The target is an HTH LytTR-type domain-containing protein from Lactobacillales.

Target sequence: MKVNFIQNKELEPDVMILQASKKDETIESIIYDIESRIAAIECLLDGKKQLQSIESFSRFVSAEKKVFGYKKDNEFIIKHRLYTLEEILPNQFIRISNTEIINRYAISNLELTPTGIILIHLKNGIQTSSSRRYIKKIKEKLL

Starting minibinder sequence: SEEDRELFLRRFPNPKEVEELMKEIEEPGNGMTAFIKEGKIEIYKEGKPIPFVLKSLESLRLFVKLFV

Predicted starting complex, target first:
Amino acid sequence: MKVNFIQNKELEPDVMILQASKKDETIESIIYDIESRIAAIECLLDGKKQLQSIESFSRFVSAEKKVFGYKKDNEFIIKHRLYTLEEILPNQFIRISNTEIINRYAISNLELTPTGIILIHLKNGIQTSSSRRYIKKIKEKLL
Amino acid sequence: SEEDRELFLRRFPNPKEVEELMKEIEEPGNGMTAFIKEGKIEIYKEGKPIPFVLKSLESLRLFVKLFV
Repeated sequence: MKVNFIQNKELEPDVMILQASKKDETIESIIYDIESRIAAIECLLDGKKQLQSIESFSRFVSAEKKVFGYKKDNEFIIKHRLYTLEEILPNQFIRISNTEIINRYAISNLELTPTGIILIHLKNGIQTSSSRRYIKKIKEKLL
Repeated sequence: SEEDRELFLRRFPNPKEVEELMKEIEEPGNGMTAFIKEGKIEIYKEGKPIPFVLKSLESLRLFVKLFV
């Protein structure tokens, strides 16, 4: 299947139209992925409920029986466990450890170490790590 | 450039192994190409860069073992 972009300046900025010859299982899967990517997630910032776009988060971290989501300089509390997030997040998110999911677009680079630790440098300067246990998940999302 | 390639390879104790590992990455069916650029090896999968930093023989060996 090939994808062509056609600009339509008469559309509102938050509207996208997908055109295909028919709505089959392949197209439905693509629609699901797009809707998951643009979906918002309910979270807390300073104790206040908010809706935040899922794709805007750089990573999700499980710590102290809570899940935190990071967007720029802000730390949000996420009302989902990591295993639930792994099921609902779009394909741009990668489970890299027992405690962490990252956004592939937040990655600056990965560095392989002899001990089997995979160092992951994020564009915002944060460093995190994964291990050989997660190679398959990293391959599926980056390769 | 051929000069950059020769200078890069001279930095390794076994430049022949580097070339053999790059050739293994580029085996048909892997969908990968490897380039020497600015003192490091850059990997492309299906024409797109992947974000691995490969600047040592050991990191290149690990990449082939784990991802190829």

All structures and binding effects described here are computational predictions; none has been measured.

## Trial 1: Positions 58 and 66

What does E58→L + L66→N do in the binder's third helix? The variant ranks far lower than the starting design and is dropped. Originally, E58 rests against target P114 and L66 against target I135; afterward, the binder cannot be placed reliably. Polar asparagine may be a poor partner for isoleucine, but either mutation could be responsible.

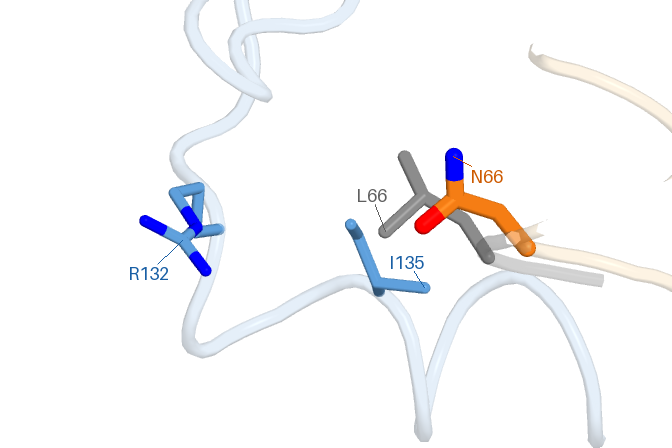
L66→N near target R132 and I135, with the old side chain gray, the new one orange and target residues blue. Dashes in these pictures mark polar contacts in a single prediction; the text goes by what most predictions agree on, which may be fewer bonds.

## Trial 2: Glycine at 52

How does F52→G fare in the binder's third strand? Predicted binding is far weaker, so the starting design stays. The phenylalanine lies against target L110 and L112, and without it no dependable binding arrangement emerges. Glycine removes the hydrophobic side chain and makes the backbone more flexible, both plausible costs in an interface strand.

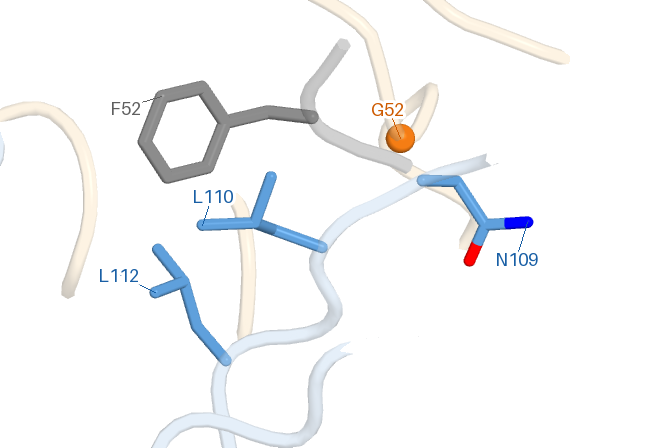
F52→G, overlaid on the earlier design's pose, with target N109, L110 and L112.

## Trial 3: Alanine at 67

What follows from F67→A in the binder's third helix? It scores below the starting design and is set aside. The ring reaches target L112, I135, I138, K139 and L143, whereas alanine reaches only L143. New contacts elsewhere, including a hydrogen bond from binder K45 to the backbone of target L143, apparently cannot make up for the lost hydrophobic coverage.

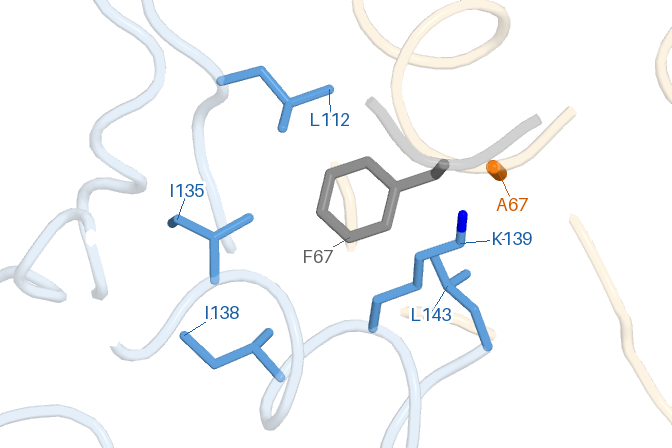
F67→A with target L112, I135, I138, K139 and L143.

## Trial 4: Tryptophan at 52

Where does F52→W, in the binder's third strand, leave the design? It brings a large predicted gain and becomes the best design so far. Tryptophan keeps the contacts with target L110 and L112 and extends to I118, I138 and L143. Its larger double ring probably fills this hydrophobic patch more completely. Nearby, binder I50 trades target L143 for I107, N109 and L110, while binder P51 gives up some packing.

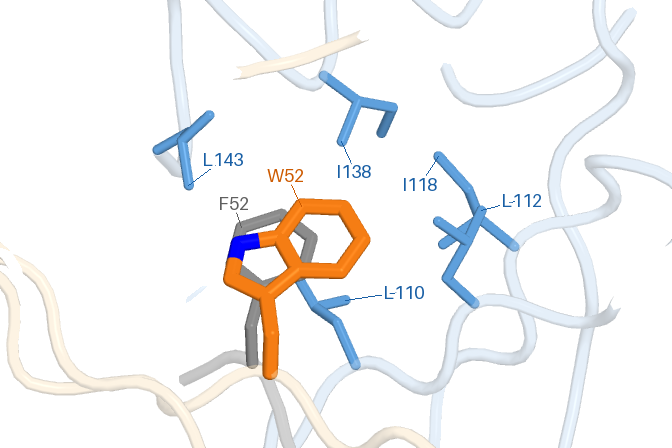
F52→W with target L110, L112, I118, I138 and L143.

## Trial 5: Phenylalanine at 62

How does the binder's third helix take L62→F? The variant underperforms the best design so far by a wide margin in silico, and leucine stays. Leucine sits against target L112, while phenylalanine only grazes target L112 and R132. Binder I50 also loses its newly acquired contacts. The rigid ring may fit poorly here, with effects that spread along the interface.

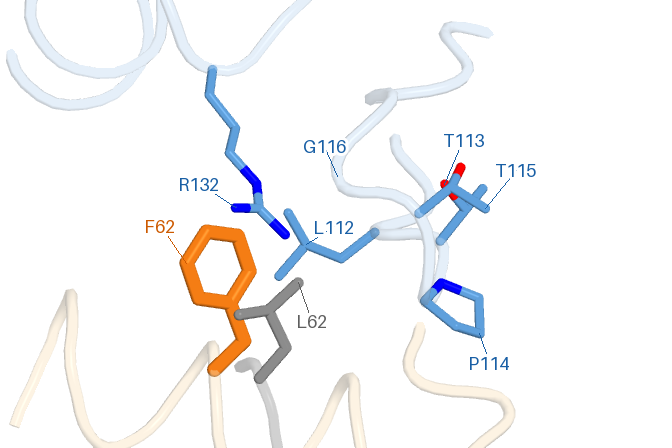
L62→F with target L112 through G116 and R132.

## Trial 6: Positions 51 and 54

What comes of P51→L + L54→Y, just before and within the binder's third strand? The result is a large predicted loss, and neither is kept. P51 had touched target N109 and formed a backbone hydrogen bond with target L110, while L54 met target L112. The variant's placement is uncertain. Losing proline's rigidity or introducing tyrosine's bulk could each disturb the strand.

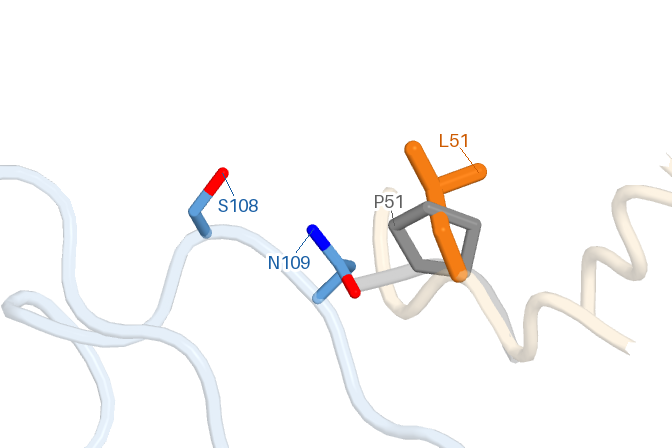
P51→L beside target S108 and N109.

## Trial 7: Glutamate at 10

Does the charge reversal R10→E in the binder's first helix matter? The ranking is essentially unchanged, and R10 stays. Neither residue makes a lasting contact with the target, which probably explains the indifference.

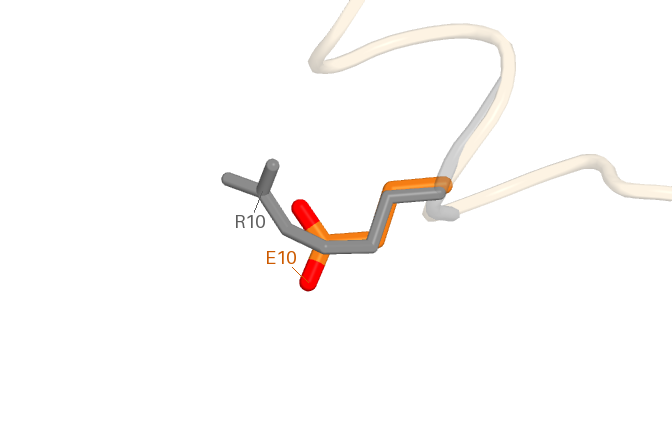
R10→E, with no target residue near enough to be drawn.

## Trial 8: Positions 56 and 67

How does the binder respond to S56→Q + F67→L? It ranks far lower, so both are discarded. In the loop before the third helix, glutamine makes fuller contact with target P114 than serine did. Leucine, however, only brushes target K139, where phenylalanine engaged both K139 and L143. The binder shifts, and its I50 loses contacts too. Reduced coverage at 67 is a plausible cause, though the pairing leaves that unproven.

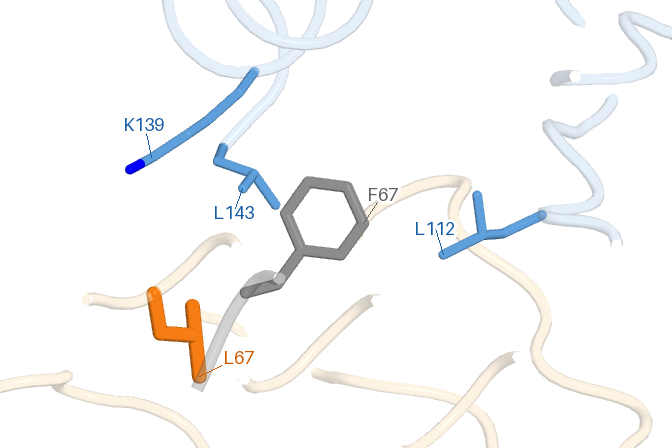
F67→L with target L112, K139 and L143.

## Trial 9: Positions 18 and 48

What is the effect of V18→A + K48→I? Predicted binding is stronger, and both mutations join W52 in the best design so far. Binder position 18, in the second helix, has no persistent target contact either way. At loop position 48, lysine touched target L143, and isoleucine adds L142, although binder W52 loses target L112. A hydrophobic side chain beside these leucines is the likelier source of the gain, but neither mutation is tested alone.

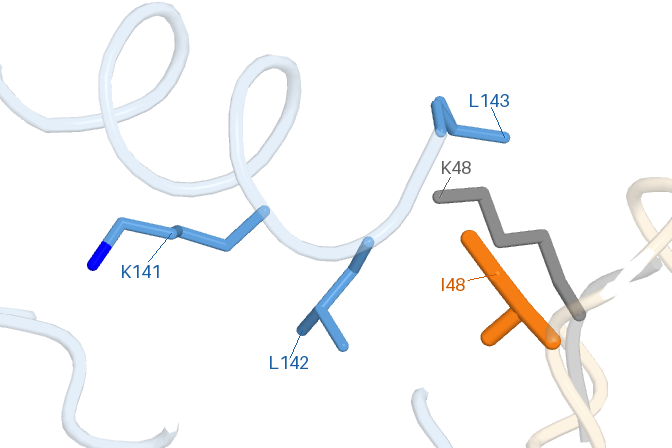
K48→I with target K141, L142 and L143.

## Trial 10: Positions 44 and 59

Where does Y44→W + S59→A land? It scores about level with the best design so far and is not adopted. Neither aromatic residue at 44, in the binder's second strand, steadily engages the target. In the third helix, alanine gives up serine's hydrogen bond to the backbone of target L112 and leans on target P114, while binder W52 regains L112. These changes may offset one another.

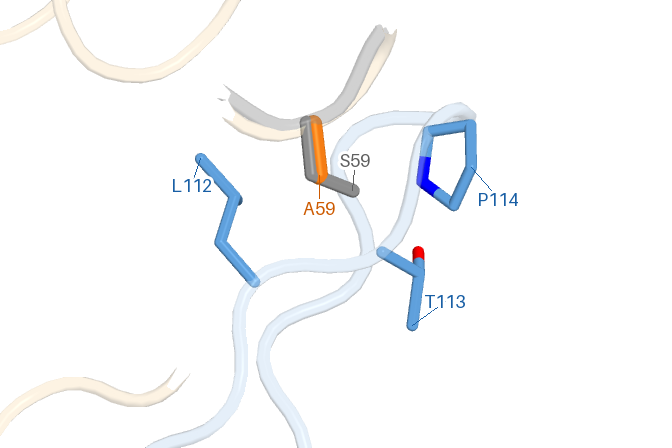
S59→A with target L112, T113 and P114.

## Trial 11: Positions 52 and 59

What happens with W52→Y + S59→D? The pair scores far below the best design so far and is rejected. Binder W52 had covered target L110, I118, I138 and L143, and S59 had hydrogen-bonded to the target backbone; now no convincing complex is predicted. Tyrosine is smaller than tryptophan, and charged aspartate cannot donate a hydrogen bond as serine can. Either difference could contribute.

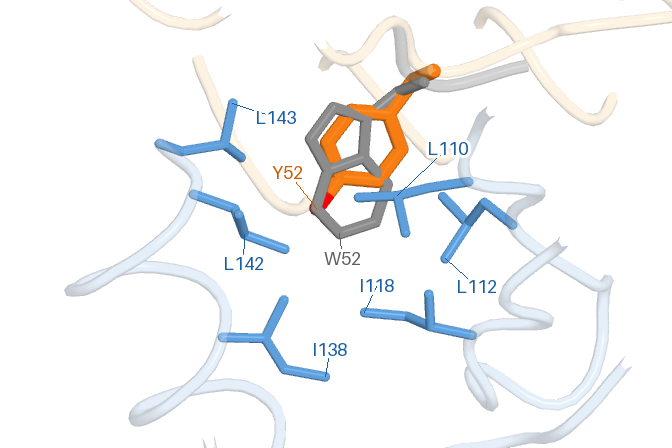
W52→Y with target L110, L112, I118, I138, L142 and L143.

## Trial 12: Valine at 62

Does L62→V in the binder's third helix change the picture? Predicted binding is about the same, so leucine remains. Valine still reaches target L112, suggesting that a shorter hydrophobic side chain is enough for this contact.

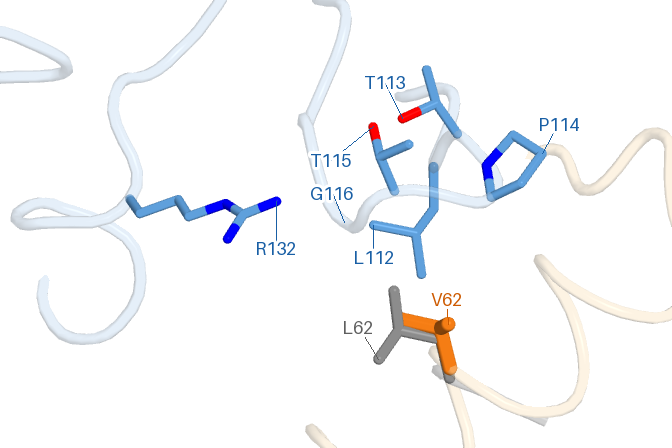
L62→V with target L112 through G116 and R132.

## Trial 13: Aspartate at 54

How does L54→D play out in the binder's third strand? A large predicted loss follows, and L54 is retained. Leucine had nestled against target L112, whereas the aspartate variant has no trustworthy placement. Burying a charge beside a hydrophobic residue is costly, and aspartate tends to disfavor strands, so both packing and local structure may suffer.

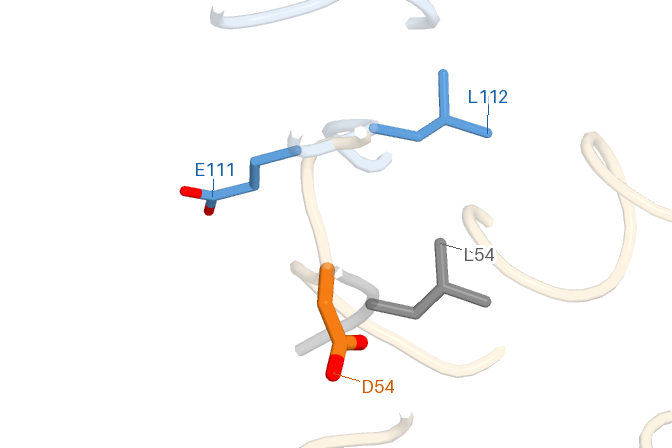
L54→D, overlaid on the earlier design's pose, with target E111 and L112.

## Trial 14: Methionine at 67

What does F67→M bring to the binder's third helix? It performs about equally in silico and is not carried forward. Like phenylalanine, methionine contacts target I135, K139 and L143, although a few contacts change elsewhere. Its long, flexible, nonpolar chain seems to supply the reach that alanine lacked, so an aromatic ring appears optional.

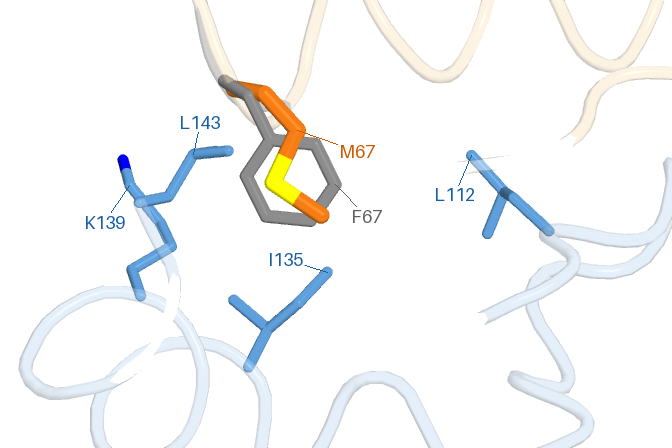
F67→M with target L112, I135, K139 and L143.

## Trial 15: Histidine at 62

How does the binder mutation L62→H compare? It ranks alongside the best design so far, which stays in place. Histidine keeps target L112, adds P114 and G116, and hydrogen-bonds to the P114 backbone. Its polar ring may suit this target loop better than phenylalanine does, yet the extra contacts bring no predicted gain over leucine.

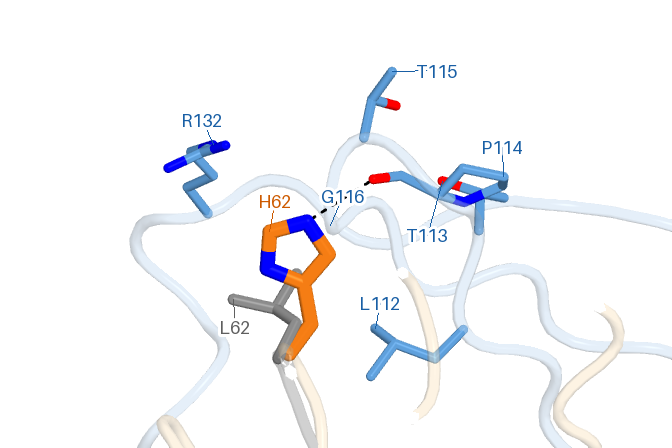
L62→H with target L112 through G116 and R132.

## Trial 16: Arginine at 62

And what of L62→R at the same binder position? Predicted binding holds roughly steady, and leucine is kept. Arginine lies along target P114, T115 and G116, hydrogen-bonding to the P114 backbone, while binder L66 takes over the contact with target L112. Since this long side chain is tolerated, size alone is unlikely to explain the phenylalanine result.

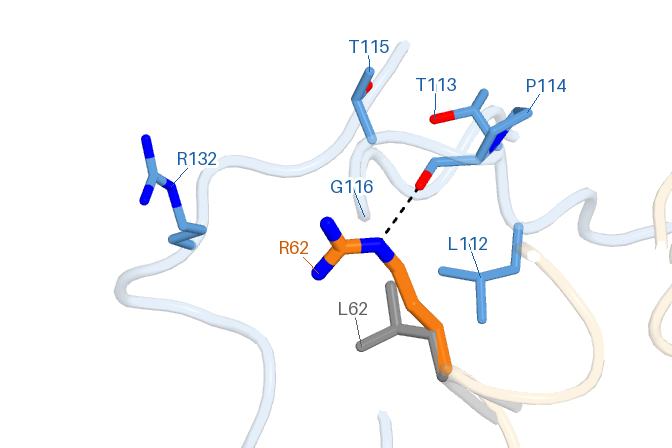
L62→R with target L112 through G116 and R132.

## Trial 17: Isoleucine at 54

Where does L54→I in the binder's third strand rank? It comes out about even, so L54 stays. Both isomers rest against target L112. Set beside the aspartate result, this suggests that hydrophobic character matters more here than the exact branching.

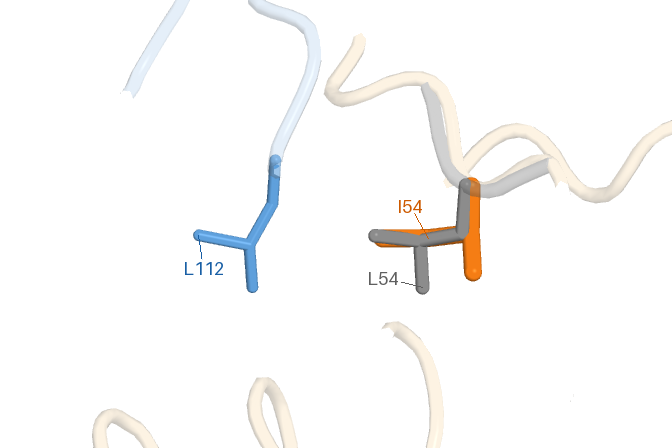
L54→I beside target L112.

## Trial 18: Aspartate at 56

What does S56→D do in the loop before the binder's third helix? There is no clear predicted gain or loss, and serine remains. Both residues only skim target P114, though binder W52 recovers its contact with target L112. A charge is probably easy to accommodate at this edge of the interface.

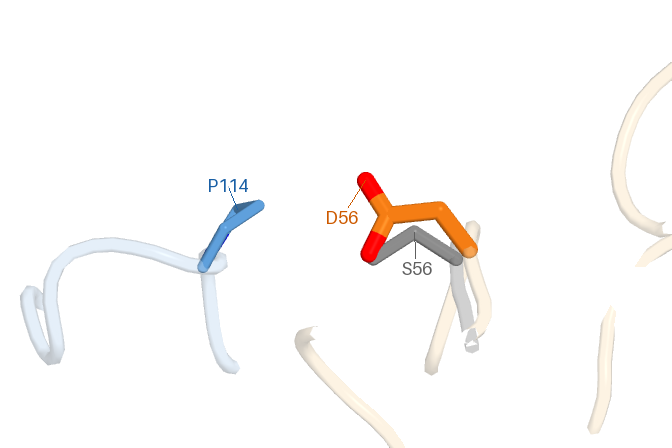
S56→D beside target P114.

## The resulting design

The best design overall carries V18→A + K48→I + F52→W. It ranks far higher than the start, and its interface is predicted with confidence.

Final sequence: SEEDRELFLRRFPNPKEAEELMKEIEEPGNGMTAFIKEGKIEIYKEGIPIPWVLKSLESLRLFVKLFV

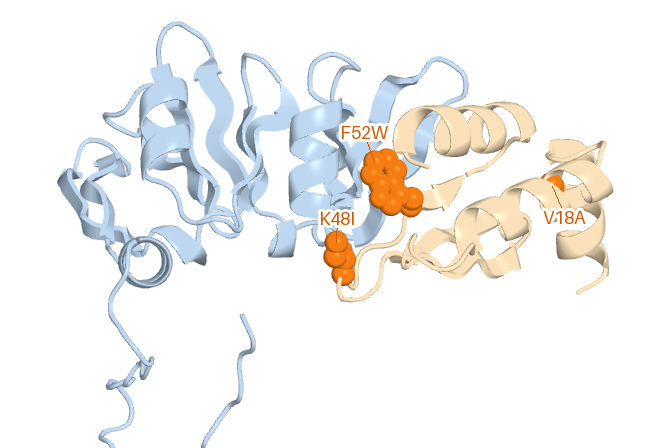
The final complex, with the target pale blue, the binder pale orange and side chains that differ from the start as orange spheres.

## What this target wants

The predictions favor a binder that pairs a strand with the target's strand and covers the adjoining hydrophobic surface. Binder P51 and V53 form backbone hydrogen bonds with target L110, and V53 also with L112. Binder I50 lies against target I107, N109 and L110, and binder K55 forms a salt bridge with target E111.

The clearest preference is for tryptophan at binder position 52, spanning target L110, I118, I138 and L143. Position 54 suits leucine or isoleucine against target L112, and position 67 suits phenylalanine or methionine against target I135, K139 and L143. Isoleucine at 48 probably helps beside target L142 and L143. Binder position 62 accepts leucine, valine, histidine or arginine, and positions 10 and 56 tolerate negative charge.

In the binder, the predictions argue against glycine at 52, aspartate at 54, phenylalanine at 62 and alanine at 67. They also disfavor E58→L + L66→N, P51→L + L54→Y, S56→Q + F67→L and W52→Y + S59→D, without settling which member of each pair is responsible.